Side-chain recognition between a minibinder and a peptidylprolyl isomerase

The target was a eukaryotic peptidylprolyl isomerase with the sequence: MGVDIVNIKDGDGVNFPKVGDTVRIHYTGTLKSDGKQFDSSVTRNRPFETQIGVGNVIRGWDEGVPKLSLGQKAKLIISSDFGYGARGAGGGSIPPNADLVFEVELLAINGKGVA

The starting minibinder had the sequence: EKYSEEYFKKLEKMLDELGFSEEAKKFIIKVLKEIKAYGFARNLVNFYEEKKKKGEDLKETINNLIDNFFLMKALEYESEKLKELIKELEKLLQ

A model of the two together, with the target as the first chain:
Amino acid sequence: MGVDIVNIKDGDGVNFPKVGDTVRIHYTGTLKSDGKQFDSSVTRNRPFETQIGVGNVIRGWDEGVPKLSLGQKAKLIISSDFGYGARGAGGGSIPPNADLVFEVELLAINGKGVA
Amino acid sequence: EKYSEEYFKKLEKMLDELGFSEEAKKFIIKVLKEIKAYGFARNLVNFYEEKKKKGEDLKETINNLIDNFFLMKALEYESEKLKELIKELEKLLQ
């Protein structure tokens, strides 16, 4: 249980987010059970920016994203207890106890992107 | 709740210092209180105070953090009311 990381594209292998850093990410979230997309920053054509490691996002992101280096693209496979738990979210689009898959690309740390 | 009021006062001061309009400031605080986003408010104030000491220009970053947080909360609740509030906020922050 928790978050498993499946690499898609290597990052720089050097710059990793620290607790409290801001990160800029493109993501697409799908339900693990059937692959149905519930959200994507890519379809909004706007990267998502947040502080990481401080409880502003689901635990699967807070623990998984710091393991990515700048420029890395990966799948975060997140068990429901690291996601939205028994309550779900999105008025039912994320049902109770849903495992989640986020395809994420780490675009910047503290405003500093890949060259 | 009394701890959250202290941080909302600090948040209001932060928004003033960054040059947010009175209307945007009141709206941001209203929505954060309504959805009880006390942890986000505390995290944002602490982030600002830490980065401000380094002389960084933070308005754009703070704006993005707030806007993205509201967007995520609108998704979590799937609330047409919250989505309308976010659209109104975007007009105010223009």

All structures and effects described here came from computation, and none was measured in an experiment.

1. The first step was L65Y. Leu65, in the binder's fourth helix, lay against Thr22, Glu49 and Thr50 on the target's strands. Applied to this binder, the mutation was predicted to be detrimental to binding, and the starting design remained the current lead. The variant could not be placed reliably on the target. A rigid aromatic ring may have been too bulky for this site.

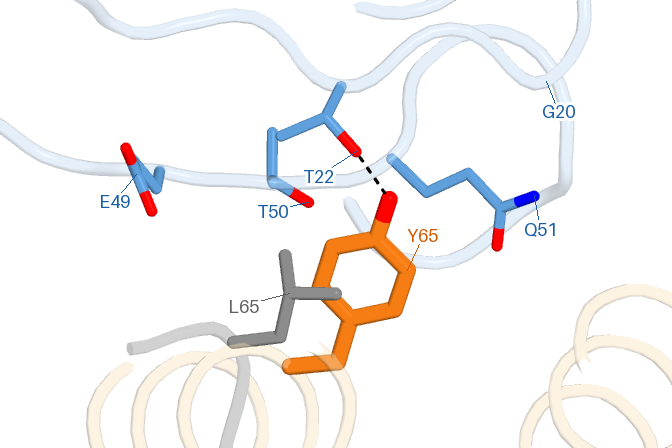
L65Y beside target Thr22, Glu49, Thr50 and Gln51, with the old side chain in gray, the new one in orange and target residues in blue. These views use one predicted model apiece and draw its polar contacts as dashes; some don't hold up in repeat predictions, and the text doesn't count them.

2. The next step combined F40H + N43Q + L71F + M72Y. Binder Phe40 rested on target Asn56, while Asn43 hydrogen-bonded to Asn56 and the backbone of Val54. Leu71 and Met72 lay against target Arg44 and Phe48, respectively. Modelled with the target, the variant seemed a weaker binder and was set aside. Its binding geometry was uncertain. Three side chains had grown, so crowding was plausible, but no single mutation could be blamed.

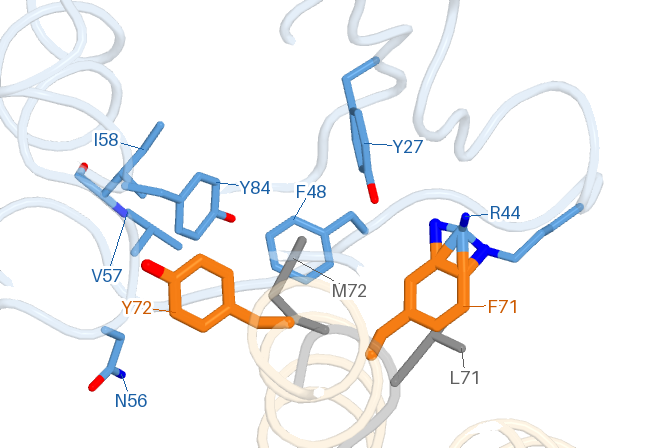
L71F + M72Y near target Arg44, Phe48, Val57 and Tyr84.

3. F40N changed only the third-helix phenylalanine that leaned on target Asn56. The computed effect on binding was unfavorable, and the lead was unchanged. No dependable arrangement of the complex emerged. A small amide probably could not replace the broad surface that the ring offered to this target loop.

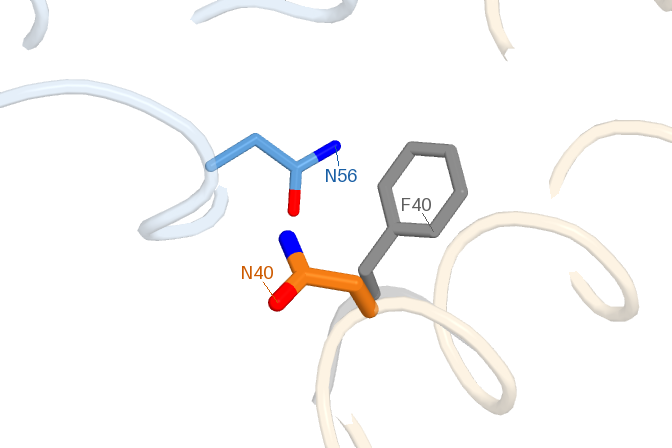
F40N laid onto the earlier design's pose, beside target Asn56.

4. F40N + F69L paired the same mutation with one at binder Phe69, which only grazed target Asn56. Carrying both, the binder was predicted to bind worse than the current lead. Its position on the target was again unresolved. Since F40N alone had behaved this way, the step showed only that Leu69 did not compensate.

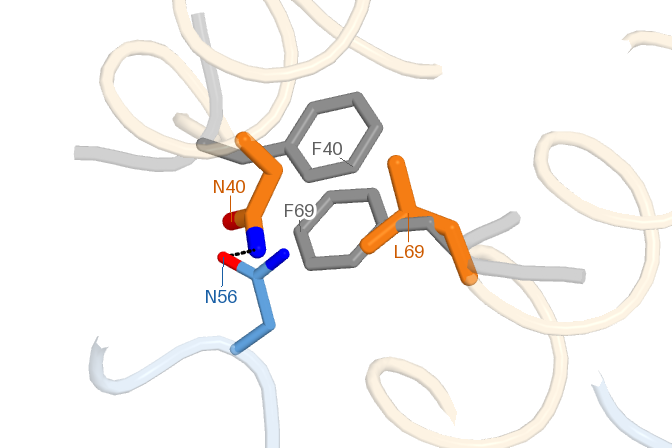
F40N + F69L with target Asn56.

5. L44D put a carboxylate in place of a third-helix leucine that made marginal contact with target Gln51. Following this mutation, the modelled complex showed impaired binding, and the starting design was retained. The model gave no trustworthy placement. So faint a contact did not explain the loss, although aspartate, a poor helix former that is costly to bury, may have disturbed the binder itself.

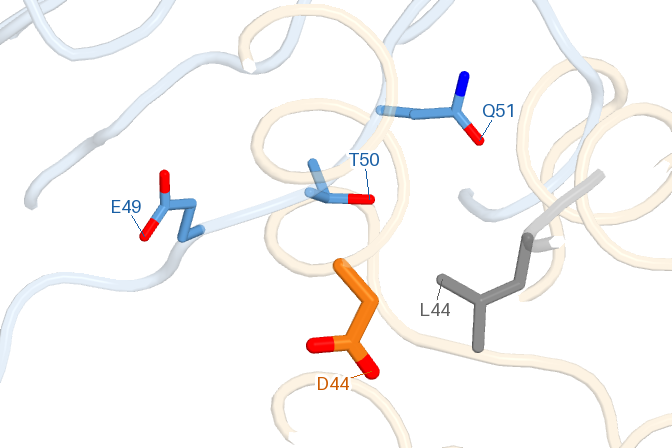
L44D superimposed on the earlier design's pose, near target Glu49, Thr50 and Gln51.

6. Four positions changed in F47L + L75D + E76R + E90H. Binder Phe47 covered target Thr22 and Gln51. The backbones of Leu75 and Glu76 hydrogen-bonded to that of target Gly90, Glu76 also rested on Tyr84, and binder Glu90 just reached target Arg46. Predicted binding suffered, and the set was dropped. No convincing complex was obtained. Lost aromatic packing or an aspartate close to target Asp39 could have contributed, but the causes were not separable.

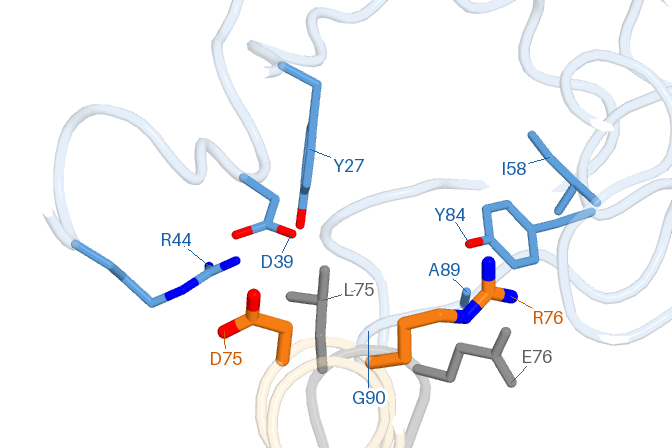
L75D + E76R laid onto the earlier design's pose, near target Asp39, Arg44, Tyr84 and Gly90.

7. E76V altered just the binder glutamate that lay against target Tyr84 and shared a backbone hydrogen bond with Gly90. The mutation was predicted to be roughly neutral for binding and was not adopted. Val76 still touched Tyr84, but the backbone bond disappeared. In this background, neither that bond nor the charge appeared essential.

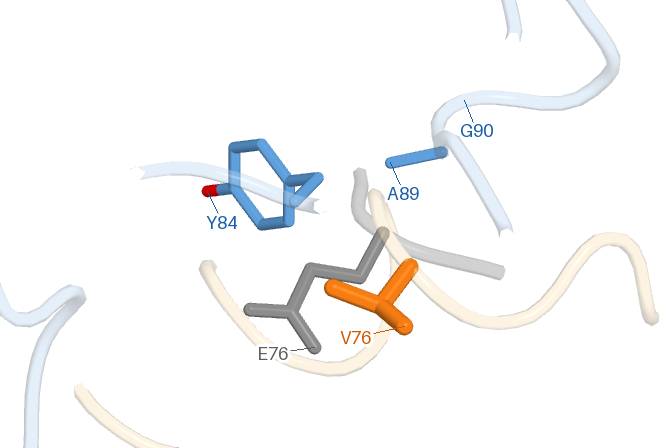
E76V beside target Tyr84, Ala89 and Gly90.

8. N68S shortened a fourth-helix residue that pressed on target Phe48 and Glu49 and hydrogen-bonded to the Glu49 backbone. In the model, the variant appeared to be a much stronger binder, and it became the current lead. Ser68 preserved all these interactions. Elsewhere, binder Asn64 gained packing against Glu49 and Glu76 gained a hydrogen bond to Tyr84, while Leu75 lost its backbone bond to Gly90. A compact hydroxyl probably satisfied the target strand while letting the helix settle more comfortably against it.

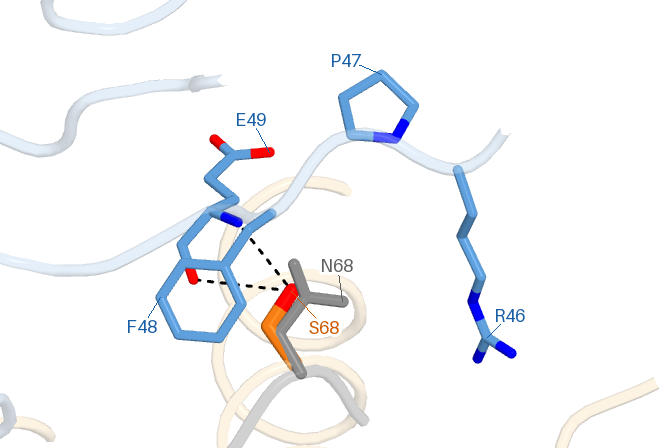
N68S with target Arg46, Pro47, Phe48 and Glu49.

9. N43T + L44M + D67G + E78R was then applied to the Ser68 lead. Binder Asn43 bonded to target Val54 and Asn56, Leu44 skimmed Gln51, Asp67 formed a salt bridge with Arg46, and Glu78 lay on Gly90 and Gly91. The computed effect was strongly unfavorable, so the lead stood. The variant had no well-defined position on the target. Threonine may have been too short for the bonds of Asn43, and glycine both removed an ion pair and could have loosened the helix, but neither was tested alone.

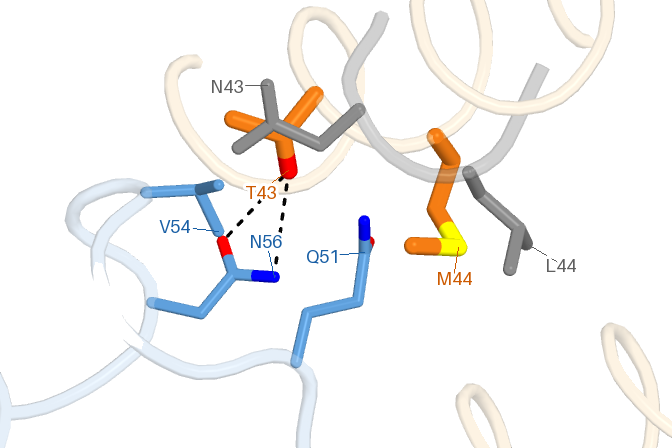
N43T + L44M near target Gln51, Val54 and Asn56.

10. L65Q + L71E made two binder leucines polar. Leu65 had contacted target Thr22, Glu49 and Thr50, and Leu71 had contacted Arg44. With this pair, the binder was expected to bind better than the current lead, and both mutations were carried forward. Gln65 hydrogen-bonded to Thr22 and stayed against Glu49, while Glu71 formed salt bridges with Arg44 and Arg46. New hydrogen bonds also joined binder Asn43 to Gln51 and Thr61 to Glu49. Each replacement seemed to complement its polar surroundings, though their shares of the gain were unknown.

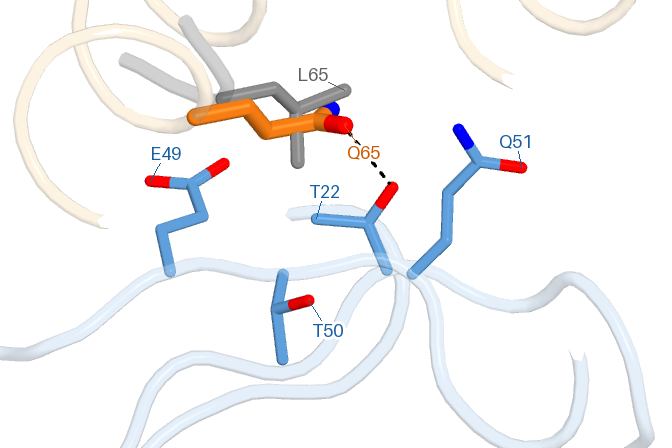
L65Q beside target Thr22, Glu49, Thr50 and Gln51.

11. E78G removed a side chain from the loop after the binder's fourth helix, where it now rested on target Gly91 alone. Afterwards the modelled complex showed essentially unchanged binding, and the lead kept Glu78. Gly78 only brushed Gly90 and Gly91, suggesting that the glutamate had contributed little.

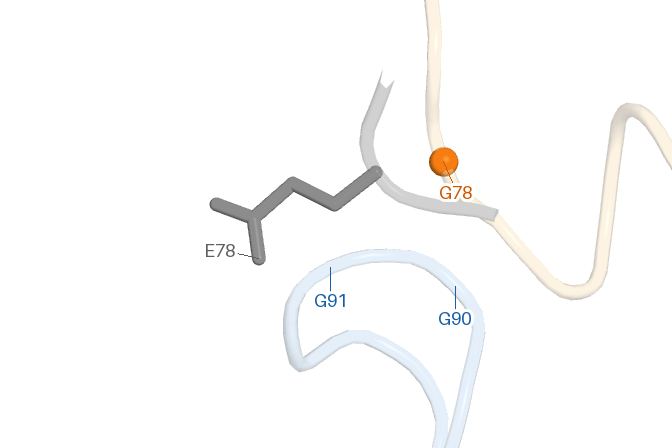
E78G next to target Gly90 and Gly91.

12. L44A + S68G trimmed two binder residues. Leu44 lightly touched target Gln51, whereas Ser68 sat against Phe48 and Glu49 and bonded to the latter's backbone. Predicted binding suffered severely, and the pair was discarded. Ala44 kept its faint contact, but Gly68 lost the hydrogen bond and most of the packing. The recently gained Asn43–Gln51 and Thr61–Glu49 bonds vanished, as did the packing of Gln65 on Glu49, although Thr61 now met Thr22. Loss of the serine hydroxyl was the likelier cause, but an effect of L44A could not be excluded.

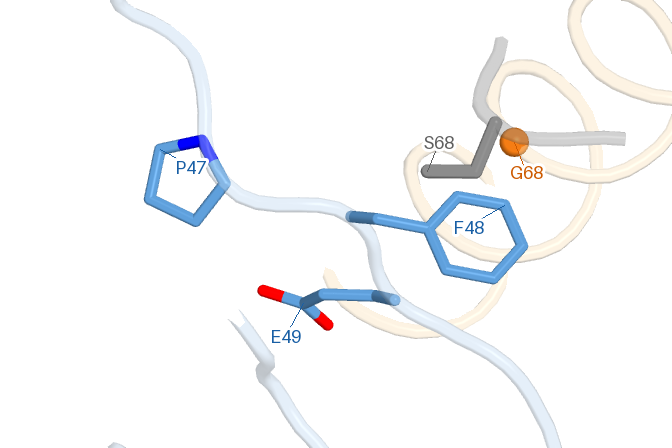
S68G with target Pro47, Phe48 and Glu49.

13. In N64D + E71L + M72L + E78F, binder Asn64 had hydrogen-bonded to target Glu49 and Glu71 had paired with Arg44 and Arg46. Met72 had nestled against Phe48 and Val57, and Glu78 against Gly91. The combination was predicted to be highly detrimental to binding and was not kept. Asp64 brought a negative charge close to Glu49, Leu71 formed neither salt bridge, and Leu72 and Phe78 made only glancing contacts. Repulsion, lost ion pairs and looser packing probably acted together.

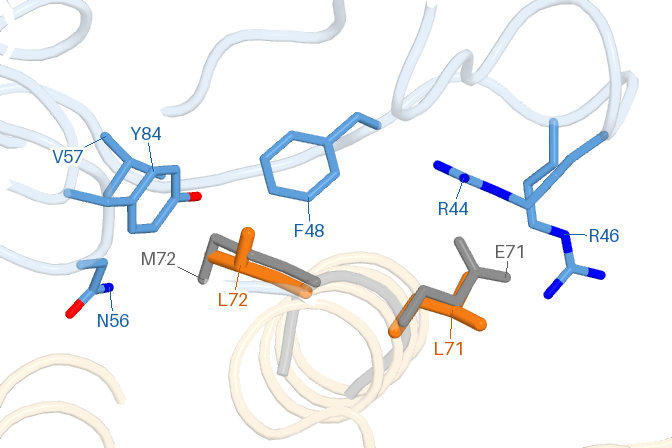
E71L + M72L among target Arg44, Arg46, Phe48, Val57 and Tyr84.

14. Q65M + E76Q altered two hydrogen-bonding residues of the binder, Gln65, which bonded to target Thr22, and Glu76, which bonded to Tyr84 and the Gly90 backbone. The modelled variant seemed a weaker binder, leaving the lead in place. Met65 packed on Thr22, Glu49 and Thr50, as leucine once had, without a hydrogen bond. Gln76 retained its packing and backbone bond but no longer bonded to Tyr84. The Asn43–Gln51 and Thr61–Glu49 bonds were lost too. Nonpolar contact apparently did not make up for the thinner polar network, though either mutation might have been responsible.

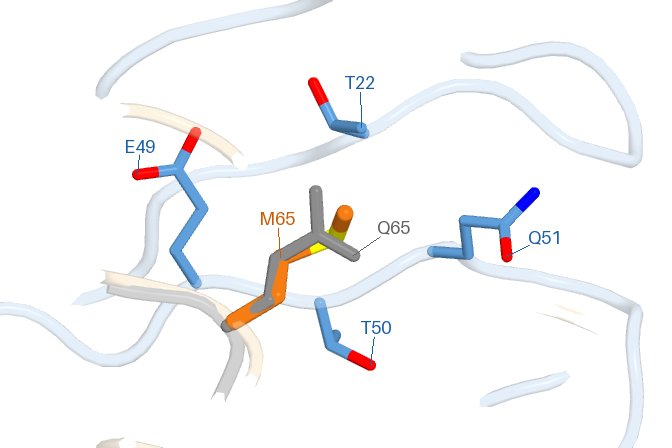
Q65M beside target Thr22, Glu49, Thr50 and Gln51.

15. The next step was K26N + D67L + L75F + E78G. In the current lead, neither Lys26 nor Asp67 contacted the target consistently, while Leu75 touched target Asp39 and Glu78 touched Gly91. The computed effect was favorable, and all four mutations entered the lead. Phe75 spread across Phe38, Asp39, Gly90 and Ile94 and restored the backbone hydrogen bond to Gly90. Asn26 and Leu67 had no lasting target contacts, and Gly78 had only faint ones. Because E78G alone had been neutral, the ring's fit against a partly hydrophobic patch was the most plausible explanation, although L75F was never isolated.

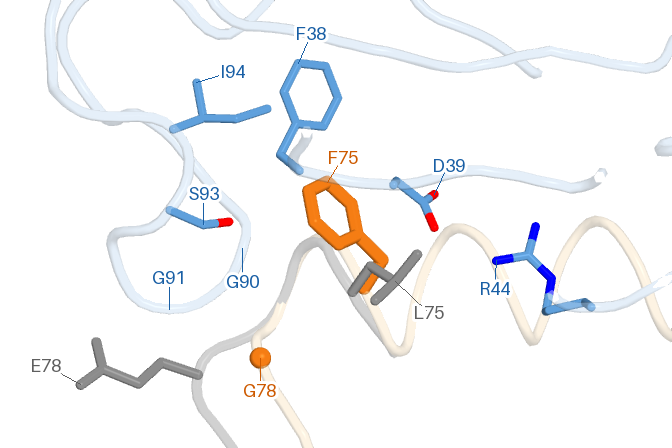
L75F + E78G near target Phe38, Asp39, Gly90, Gly91 and Ile94.

16. G39R added a long, charged side chain to the binder's third helix, where Gly39 scarcely reached target Asn56. Carrying it, the binder was predicted to bind much like the current lead, which was retained. Arg39 lay against target Gly55 but found no charged partner, which may explain why it added nothing.

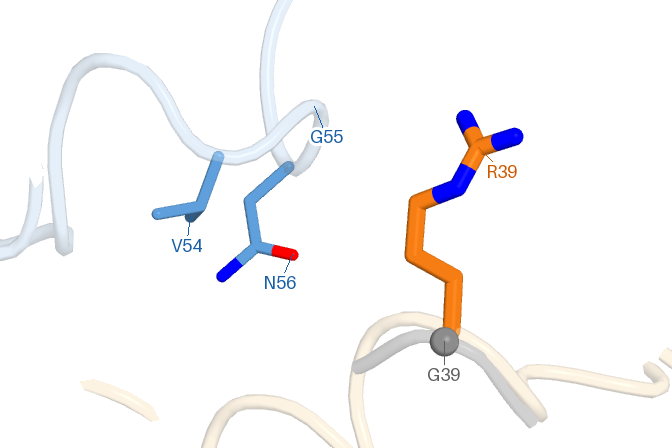
G39R beside target Val54, Gly55 and Asn56.

17. I86V shortened a fifth-helix residue that had no persistent contact with the target. Predicted binding was about the same, and the mutation was not adopted. Val86 likewise stayed clear of the target, consistent with a conservative change outside the interface.

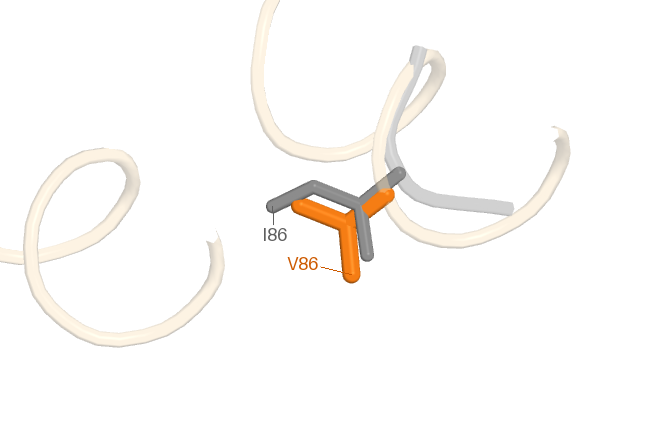
I86V, with no target residue near enough to be drawn.

The best design was the lead from step 15, carrying K26N + L65Q + D67L + N68S + L71E + L75F + E78G. It had a confidently modelled interface and was predicted to bind far better than the starting design. Its sequence was: EKYSEEYFKKLEKMLDELGFSEEAKNFIIKVLKEIKAYGFARNLVNFYEEKKKKGEDLKETINNQILSFFEMKAFEYGSEKLKELIKELEKLLQ

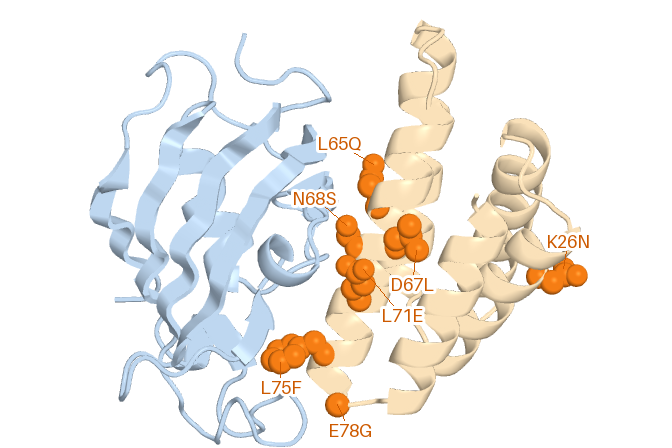
The whole final complex, with the target in pale blue, the binder in pale orange and side chains that differ from the start as orange spheres.

For this target, the predictions favored an interface carried mainly by the binder's fourth helix. The clearest preference was for serine at position 68, small yet able to hydrogen-bond to the backbone of target Glu49. Neutral polar residues surrounded that glutamate, with Thr61 and Asn64 bonding to it and Gln65 resting against it. Acidic residues suited the target's arginines, Glu71 pairing with Arg44 and Arg46, and binder Glu90 with Arg46. Nonpolar surfaces were met by Met72 on target Phe48 and Val57 and by Phe75 on Phe38 and Ile94, while Glu76 bonded to Tyr84 and the Gly90 backbone. In the third helix, the favored design kept Phe40, Leu44, the ring of Phe47 over target Thr22 and Gln51, and the amide of Asn43 at the Val54–Asn56 loop. Binder positions 39, 78 and 86 tolerated the replacements tried.

Single mutations argued against tyrosine at binder position 65, asparagine at 40 and aspartate at 44. With less certainty, because other mutations accompanied them, the predictions also disfavored glycine at 68, an acid at 64 facing target Glu49, and nonpolar residues at 65 and 71, where polar partners were within reach.